User: The target is an AIG2-like gamma-glutamyl cyclotransferase from Alphaproteobacteria.

Target sequence: MTSGSAGDKPERVWGFYYGGLINPKVMQQLGMAPAAQDVAMLPGYELQISPLMNLVRNDRQAAYGLLLLLTHDEIAHVYGQLKAKYYPYPVLARDREGRERAALCYLLPKLEPGQAEAQYVTNLLEPATALGFPGWYLDRIRSFLPR

Starting nanobody, numbered sequentially along the chain: EVQLVESGGGLVQPGGSLRLSCAASGRTGSLEIYAWFRQAPGQEREFVAGILRIDDFTLYADSVRGRFTNSRDNSKNTLYLQMNSLRAEDTAVYYCAASDDLGTNIRDPYSDEFYWGQGTLVTVSS

Here is the predicted structure of the unmutated complex.
């Protein structure tokens, strides 16, 4: 029997985040304090914004985002307050050095048709550029702007 | 230029409910942050609830979480605060606030980056 009188910090979970949380101003407003973060790519998934952010399976594509090490409470605050219910799926994300990390990725199982809001897409481009996402991916994000 | 106008305040018994509205007009398309603050007599203005335009993330003061619901209607440029299970300590003038800068500290009632409404009085008394 082990004595466990000293409190450990809350357990943290790696997640792959591809939406509003890639913006550091959003993290600041929400009071997020990730214990670690890294820029990452998720092979086999394709970005969709219609109107909500999602990834869908596509073996010829990839998505870019952040790996964030967050507490369960922080994750619950993010996803428990969204109007659509996202579900966690296990994924293997790849860092800039090509190393794989298991993470949870929150996805919508079904998208309704719709159009992305222009301001939302525009606000995503600045942090995506600052994080160094590749030009083709920035073009993918831009493709969701209304005509 | 953004104008904010609150409505829906009034007198209510403890345990009752009220719904506040904040109608936004002017150049509202650039707004990124929406918030409710309140100020009781003799007290400092305090944060109540907020919503970020990006992904509609919501935030609440601990004192109101679970009782108040903040929401936004895109088509009407209107912010709502549904207040349930009201208590005497919720008595205050409630202010709507908005900012066009996502970097504005949403919890800071003294930020000069907010546009402010004129307030609506909520009184919770038996």
């Amino acid at each position: 029997m082990t004595s466990g009188s000293a409190g450990d910090k809350p357990e943290r979970v790696w997640g792959f985040y591809y939406g509003g949380l890639i913006n550091p101003k959003v993290m600041q407003q929400l009071g997020m304090a990730p214990a670690a973060q890294d820029v990452a790519m998720l092979p086999g998934y394709e970005l969709q914004i219609s109107p909500l952010m999602n990834l869908v399976r596509n073996d010829r594509q990839a998505a870019y985002g952040l790996l964030l090490l967050l507490t369960h409470d922080e994750i619950a605050h993010v996803y428990g307050q969204l109007k659509a219910k996202y579900y966690p799926y296990p994924v293997l994300a790849r860092d800039r050095e090509g190393r794989e990390r298991a993470a949870l990725c929150y996805l919508l199982p079904k998208l309704e048709p719709g159009q992305a809001e222009a301001q939302y897409v525009t606000n995503l481009l600045e942090p995506a550029t600052a994080l160094g996402f590749p030009g083709w991916y920035l073009d993918r994000i831009r493709s969701f702007l209304p005509r | 230029e953004v104008q904010l106008v609150e409505s829906g305040g009034g007198l209510v018994q403890p345990g009752g409910s009220l719904r506040l509205s904040c109608a936004a007009s002017g150049r509202t398309g650039s707004l990124e942050i929406y918030a409710w603050f309140r100020q009781a007599p003799g007290q400092e203005r305090e944060f109540v609830a907020g919503i970020l335009r990006i992904d509609d993330f919501t935030l609440y003061a601990d004192s109101v979480r679970g009782r108040f619901t903040n929401s936004r209607d895109n088509s009407k440029n209107t912010l709502y605060l549904q207040m349930n299970s009201l208590r005497a300590e919720d008595t205050a003038v409630y202010y709507c606030a908005a900012s066009d800068d996502l970097g504005t500290n949403i919890r800071d009632p003294y930020s000069d980056e907010f546009y402010w409404g004129q307030g609506t009085l909520v009184t919770v008394s038996s």

Reply: All structures and outcomes here are a model's predictions, and real binding may differ.

User: The first trial makes Asp55Glu in the binder's CDR2 and Asn105Glu in CDR3. Asp55 hydrogen-bonds to the target's Gly20 backbone and to Tyr120, which it also rests against; Asn105 grazes target Gln29. What happens?

Reply: The pair ranks higher and becomes the parent, the design that further edits build on. Glu55 keeps the same contacts, Glu105 brushes target Gln28 and Gln29, and binder Arg107 gains a hydrogen bond to the Gln29 backbone. That bond may help, though neither edit is isolated here.

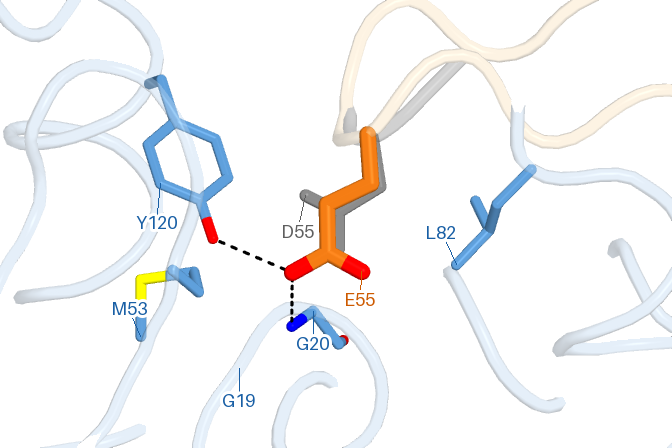
Asp55Glu near target Gly20, Met53 and Tyr120, with the old side chain gray, the new one orange and target residues blue. The close-ups each come from a single predicted structure, whose polar contacts are dashed; a bond that most other predictions lack is treated as absent in the text.

User: What about Arg53Leu in CDR2? The arginine forms a salt bridge with target Glu117.

Reply: The ranking is essentially unchanged, and the parent stays. Leu53 has no lasting target contact, while binder Leu52 picks up target Val26. The salt bridge seems dispensable, or the new packing compensates for it.

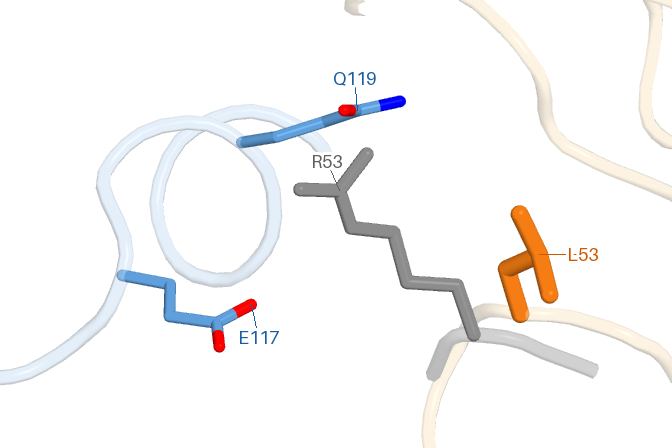
Arg53Leu with target Glu117 and Gln119.

User: In CDR3, Leu102 lies against target Lys25 and hydrogen-bonds through its backbone to Gln29. How does Leu102Trp fare?

Reply: It ranks far worse and is dropped. No reliable binding arrangement emerges, so contacts cannot explain the result. Tryptophan's double ring may be too bulky for this spot.

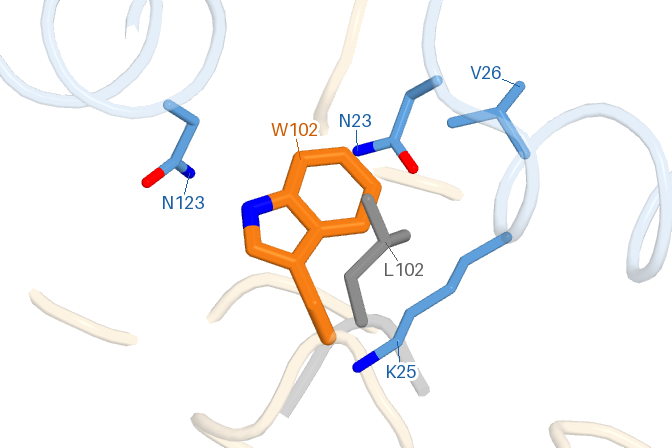
Leu102Trp with target Asn23, Lys25, Val26 and Asn123.

User: And Ile106Phe? This CDR3 isoleucine meets target Gln29 through both packing and a backbone hydrogen bond.

Reply: The edit is predicted to weaken binding, so Ile106 stays. Phe106 still leans on Gln29 but loses the bond, perhaps because the ring displaces the loop. New contacts from binder Leu59 to target His77 and binder Tyr60 to target Gln81 apparently do not make up for it.

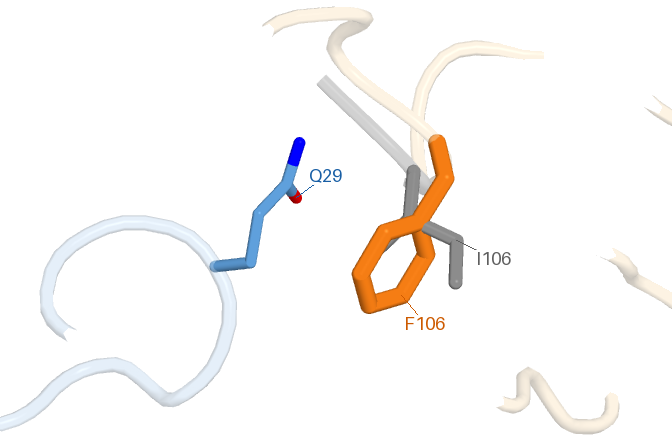
Ile106Phe beside target Gln29.

User: Ser99 in CDR3 has no stable contact with the target. What does Ser99Asp do?

Reply: It ranks better and joins the parent. Asp99 makes no lasting contact either, although binder Leu52 now reaches target Val26. An indirect effect on loop shape or charge is possible, but the contacts leave the cause open.

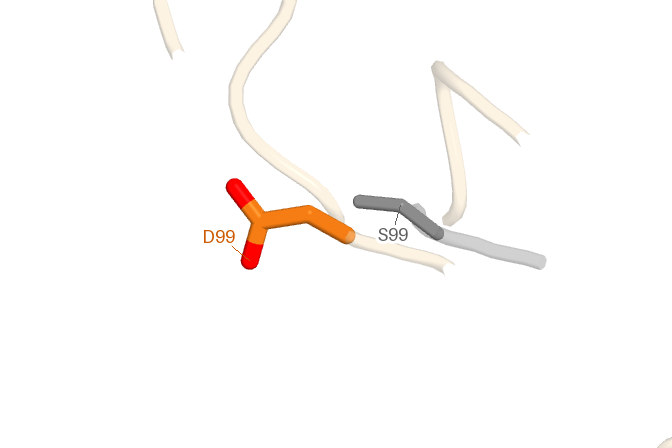
Ser99Asp, with no target residue near enough to draw.

User: This trial combines Gly29Ser in CDR1 with Thr104Val, Glu105Asn and Tyr110Arg in CDR3. Gly29 skims target Gln119, the Thr104 backbone bonds to target Gln29, Glu105 brushes that glutamine, and Tyr110 has no steady partner.

Reply: Together they rank lower, and none is kept. All four positions behave as before, but binder Arg53 loses the packing it has against target Gln119 in the parent. That loss cannot be traced to any one edit.

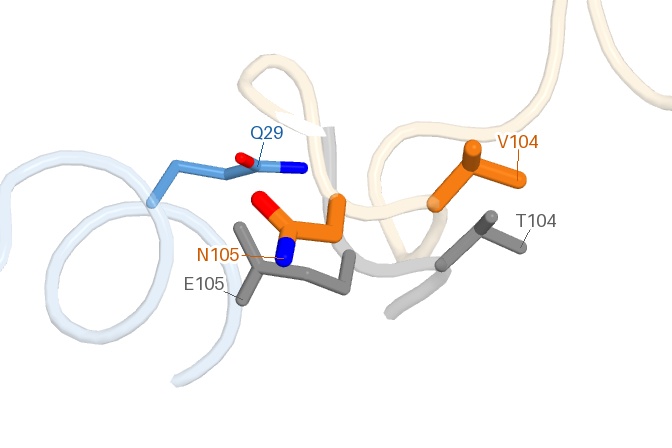
Thr104Val and Glu105Asn beside target Gln29.

User: What of Leu59Ile in CDR2 with Gly103Leu in CDR3? Leu59 sits against target Leu30, and Gly103 lightly touches target Lys25 and Gln29.

Reply: They are predicted to weaken binding greatly, so the parent stands. Ile59 still meets Leu30 and Leu103 adds packing against Lys25, leaving no obvious explanation in the contacts. The loop may need glycine's flexibility, or isoleucine's branching near the backbone may fit poorly.

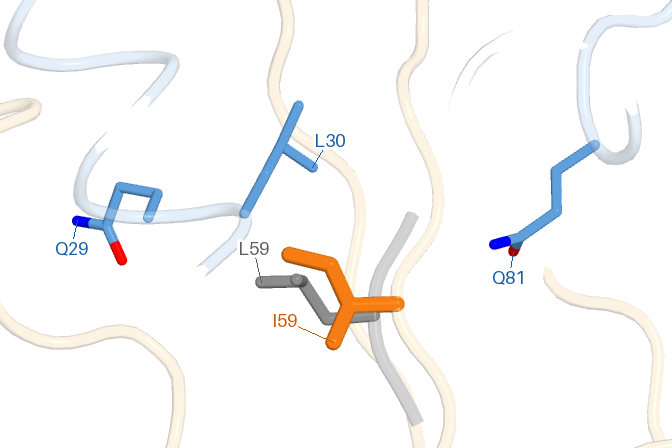
Leu59Ile with target Gln29, Leu30 and Gln81.

User: Next come Gly29Ser, Arg53Leu, Ile54Val and Glu113Ser. Gly29 grazes target Gln119 and Arg53 rests on it. Ile54 in CDR2 contacts target Gly20, Val26 and Tyr120, while Glu113 in CDR3 holds no contact.

Reply: This set ranks higher, and all four edits carry forward. Ser29 and Leu53 only brush Gln119, Val54 keeps Gly20 and Val26 but leaves Tyr120, and Ser113 remains unengaged. Binder Leu52 loses target Val26. However, the binder's Leu31 backbone now bonds to Gln119, and its framework Arg72 forms a salt bridge with target Glu117. Smaller CDR2 side chains may let the binder settle differently, with Arg72 supplying the positive charge.

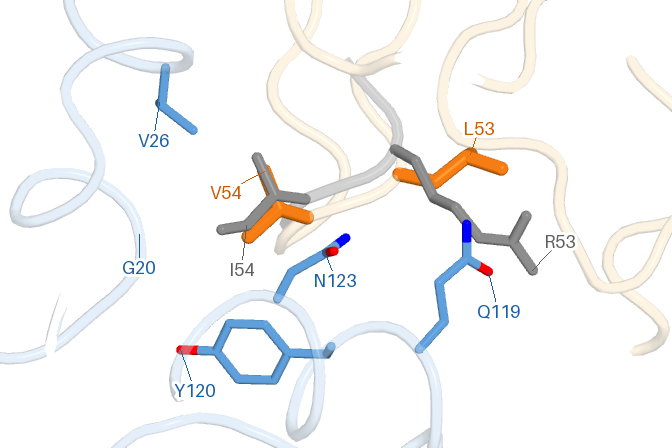
Ile54Val and Arg53Leu with target Gly20, Val26, Gln119 and Tyr120.

User: How about Ser30Arg, Leu31Phe and Ile33Leu in CDR1, plus Phe57Arg in CDR2? Ser30 skims target Gln119, Leu31 has that backbone bond, and Ile33 grazes target Gln29. Phe57 nestles among target Val26, Leu30, Val78 and Leu82.

Reply: The combination ranks worse and is discarded. The three CDR1 residues make only glancing contact, without the Gln119 bond. Arg57 lies along target Leu30, Gln81 and Leu82 and bonds to the Val78 backbone, while binder Leu52 and Leu59 both lose Leu30. Putting a charge into this hydrophobic patch is a plausible cause, though the other edits may contribute.

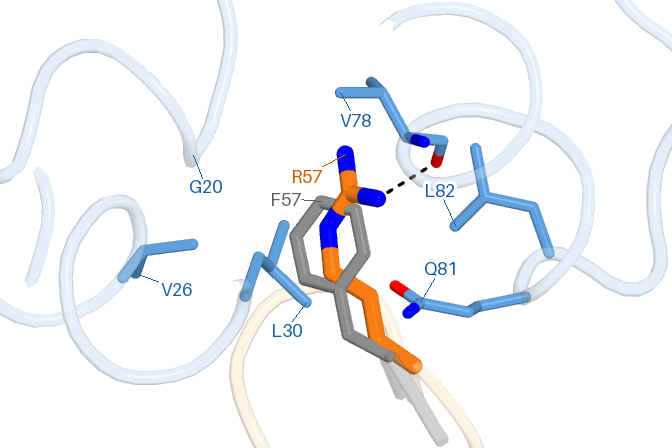
Phe57Arg among target Val26, Leu30, Val78, Gln81 and Leu82.

User: In the current parent, Glu55 rests against target Met53. What follows from reverting it with Glu55Asp?

Reply: The design ranks far lower, so Glu55 stays. Asp55 bonds to the target's Gly20 backbone and Tyr120 and packs against that tyrosine, but loses Met53. Binder Ser29, Leu52 and Phe57 also gain contacts with target Gln119, Val26 and Gly20, respectively, so more contacts need not mean a better design. Glutamate's extra methylene may provide the reach to Met53 and position the charge more comfortably.

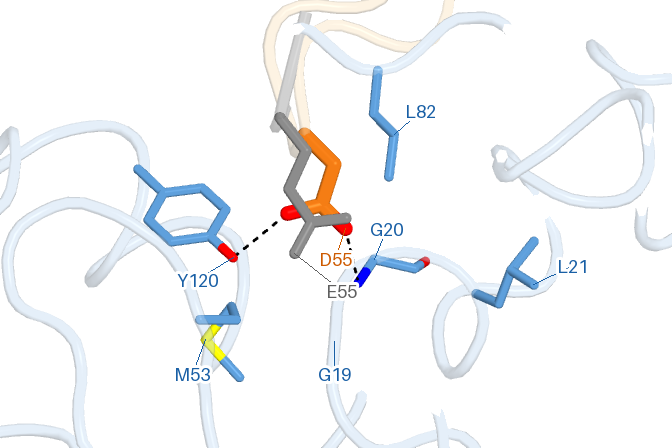
Glu55Asp with target Gly20, Met53 and Tyr120.

User: And Glu32His with Glu55Tyr? Glu32 in CDR1 just reaches target Gln119 and Asn123, and Glu55 has its Met53 contact.

Reply: Binding is predicted to weaken sharply, and neither edit is retained. His32 packs against both residues and bonds to Asn123, Tyr55 covers target Gly19, Gly20 and Met53, and binder Leu102 reaches Asn123. These gains do not explain the drop. Position 55 may need glutamate's charge as well as its length, but His32 could also be responsible.

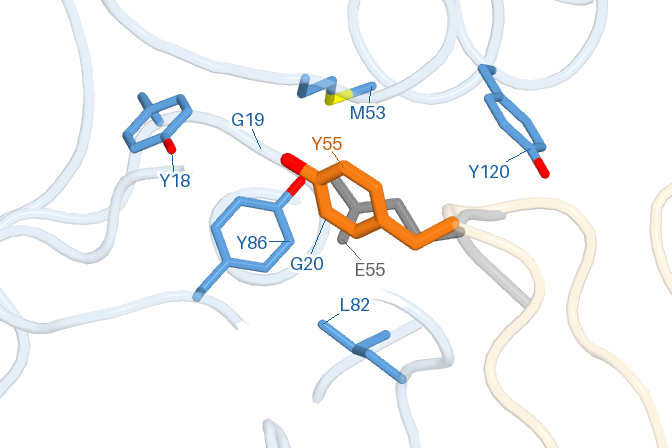
Glu55Tyr with target Gly19, Gly20, Met53 and Tyr120.

User: Another trial pairs Ser30Gly with Leu59Asn. Ser30 brushes target Gln119, and Leu59 leans on target Leu30.

Reply: It ranks far worse, leaving the parent in place. Gly30 still brushes Gln119, while Asn59 trades Leu30 for a hydrogen bond to target His77. A polar bond is probably a poor replacement for hydrophobic packing here, although glycine might also loosen CDR1.

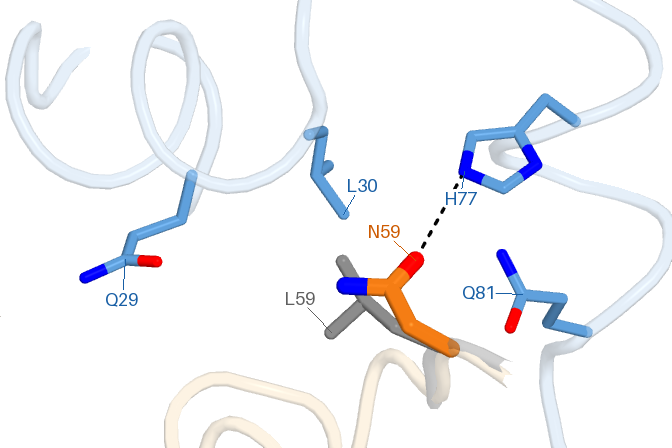
Leu59Asn with target Leu30, His77 and Gln81.

User: What about Leu52Asn and Asp101Gln? Leu52 in CDR2 presses on target Gln29 and Leu30, and Asp101 in CDR3 forms a salt bridge with target Lys25.

Reply: These rank much lower and are set aside. The binder adopts a different pose, with Asn52 bonding to the target's Pro90 backbone and Gln101 finding no stable partner. Removing a hydrophobic contact and a charge pair together may undermine the original placement.

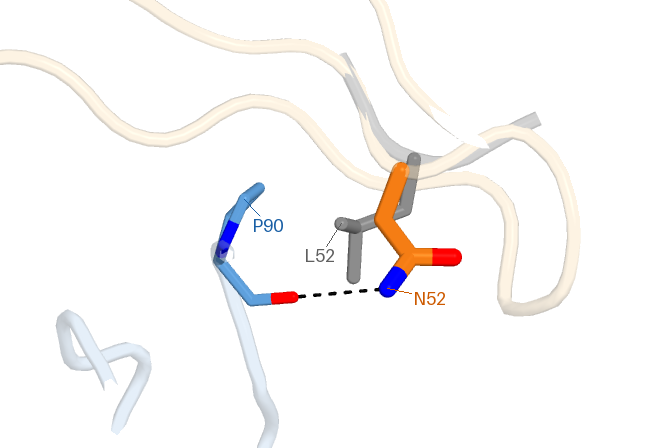
Leu52Asn near target Pro90, with the old binder laid onto the new pose.

User: How do Leu52Ala and Leu59His fare? Both leucines touch target Leu30, and Leu52 also meets target Gln29.

Reply: The pair ranks far worse than the parent, which is kept. The prediction settles on no trustworthy complex, so there are no new contacts to read. Shrinking one leucine and making the other polar plausibly strips the hydrophobic cover from Leu30.

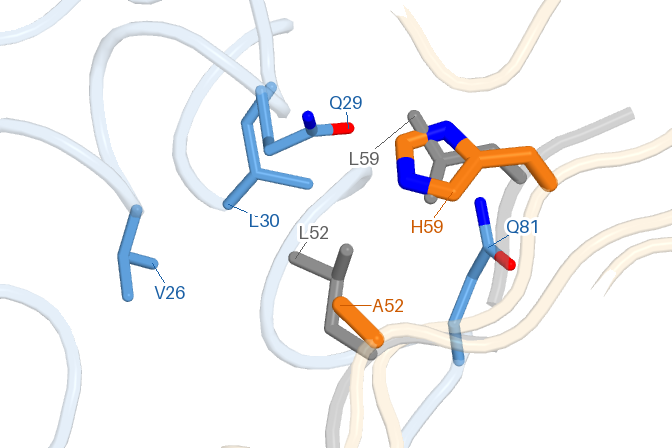
Leu59His and Leu52Ala with target Val26, Gln29, Leu30 and Gln81.

User: Now take Glu32Gln, Leu53Arg, Val54Ile and Glu105Asp. Glu32 grazes target Gln119 and Asn123, Leu53 skims Gln119, Val54 sits on target Gly20 and Val26, and Glu105 brushes target Gln29.

Reply: The set is predicted to weaken binding and is not adopted. Gln32 bonds to Asn123, Arg53 pairs with target Glu117 and rests on Gln119, Ile54 swaps Val26 for target Tyr120, and Asp105 still brushes Gln29. Binder Leu52 gains Val26, but Leu31 loses its Gln119 bond, and the salt bridges from binder Arg72 and Asp101 disappear. Those losses may outweigh the gains.

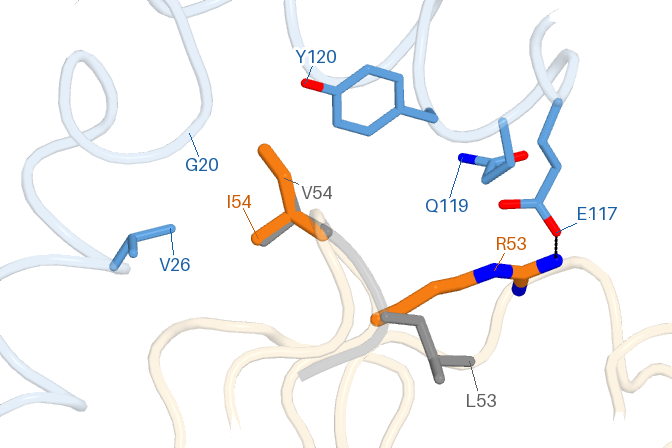
Val54Ile and Leu53Arg with target Gly20, Val26, Glu117, Gln119 and Tyr120.

User: What about Glu32Gln with Leu102Phe? Glu32 lightly touches target Gln119 and Asn123. Leu102 lies against target Lys25 and Val26, its backbone bonded to Gln29.

Reply: This pair is predicted to strengthen binding and becomes the parent. Gln32 both bonds to and packs against Asn123. Phe102 keeps the leucine's contacts and adds Asn123, while binder Phe57 gains target Gly20. A single ring may span this space where tryptophan's two cannot fit, though neither edit is tested alone.

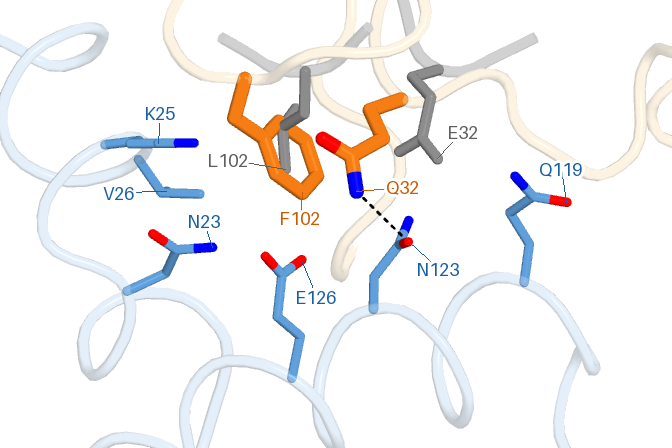
Leu102Phe and Glu32Gln with target Lys25, Val26, Gln119 and Asn123.

User: Which design is best overall?

Reply: That new parent, which ranks far better than the start and has a confidently predicted interface. It carries Gly29Ser, Glu32Gln, Arg53Leu, Ile54Val, Asp55Glu, Ser99Asp, Leu102Phe, Asn105Glu and Glu113Ser.

Final sequence: EVQLVESGGGLVQPGGSLRLSCAASGRTSSLQIYAWFRQAPGQEREFVAGILLVEDFTLYADSVRGRFTNSRDNSKNTLYLQMNSLRAEDTAVYYCAADDDFGTEIRDPYSDSFYWGQGTLVTVSS

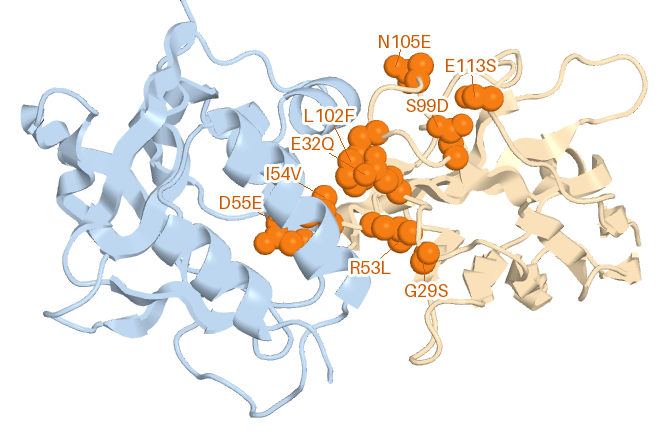
The whole final complex, with the target pale blue, the binder pale orange and side chains that differ from the start as orange spheres.

User: What does this target want from a binder?

Reply: The predictions favor a hydrophobic CDR2 face, with Leu52, Val54, Phe57 and Leu59 together covering the target's helical residues Gly20, Val26, Leu30, Val78 and Leu82. Beside it, they clearly prefer glutamate to aspartate at binder position 55, where it reaches target Met53 and the Gly20 backbone.

In CDR3, they favor Phe102 between target Lys25, Val26 and Asn123, with backbone bonds from binder positions 102, 104 and 106 to target Gln29, whose own backbone accepts a bond from binder Arg107. Asp99 is favored without a steady contact. Polar binder residues complete the interface: Asp101 pairs with target Lys25, Arg72 with Glu117, Asp56 with Tyr120 and Gln32 with Asn123.

Single edits argue against Trp102, Phe106 and a return to Asp55. Combined edits suggest, less certainly, avoiding small, polar or charged replacements at binder positions 52, 57 and 59, as well as Ile59 with Leu103 and His32 with Tyr55.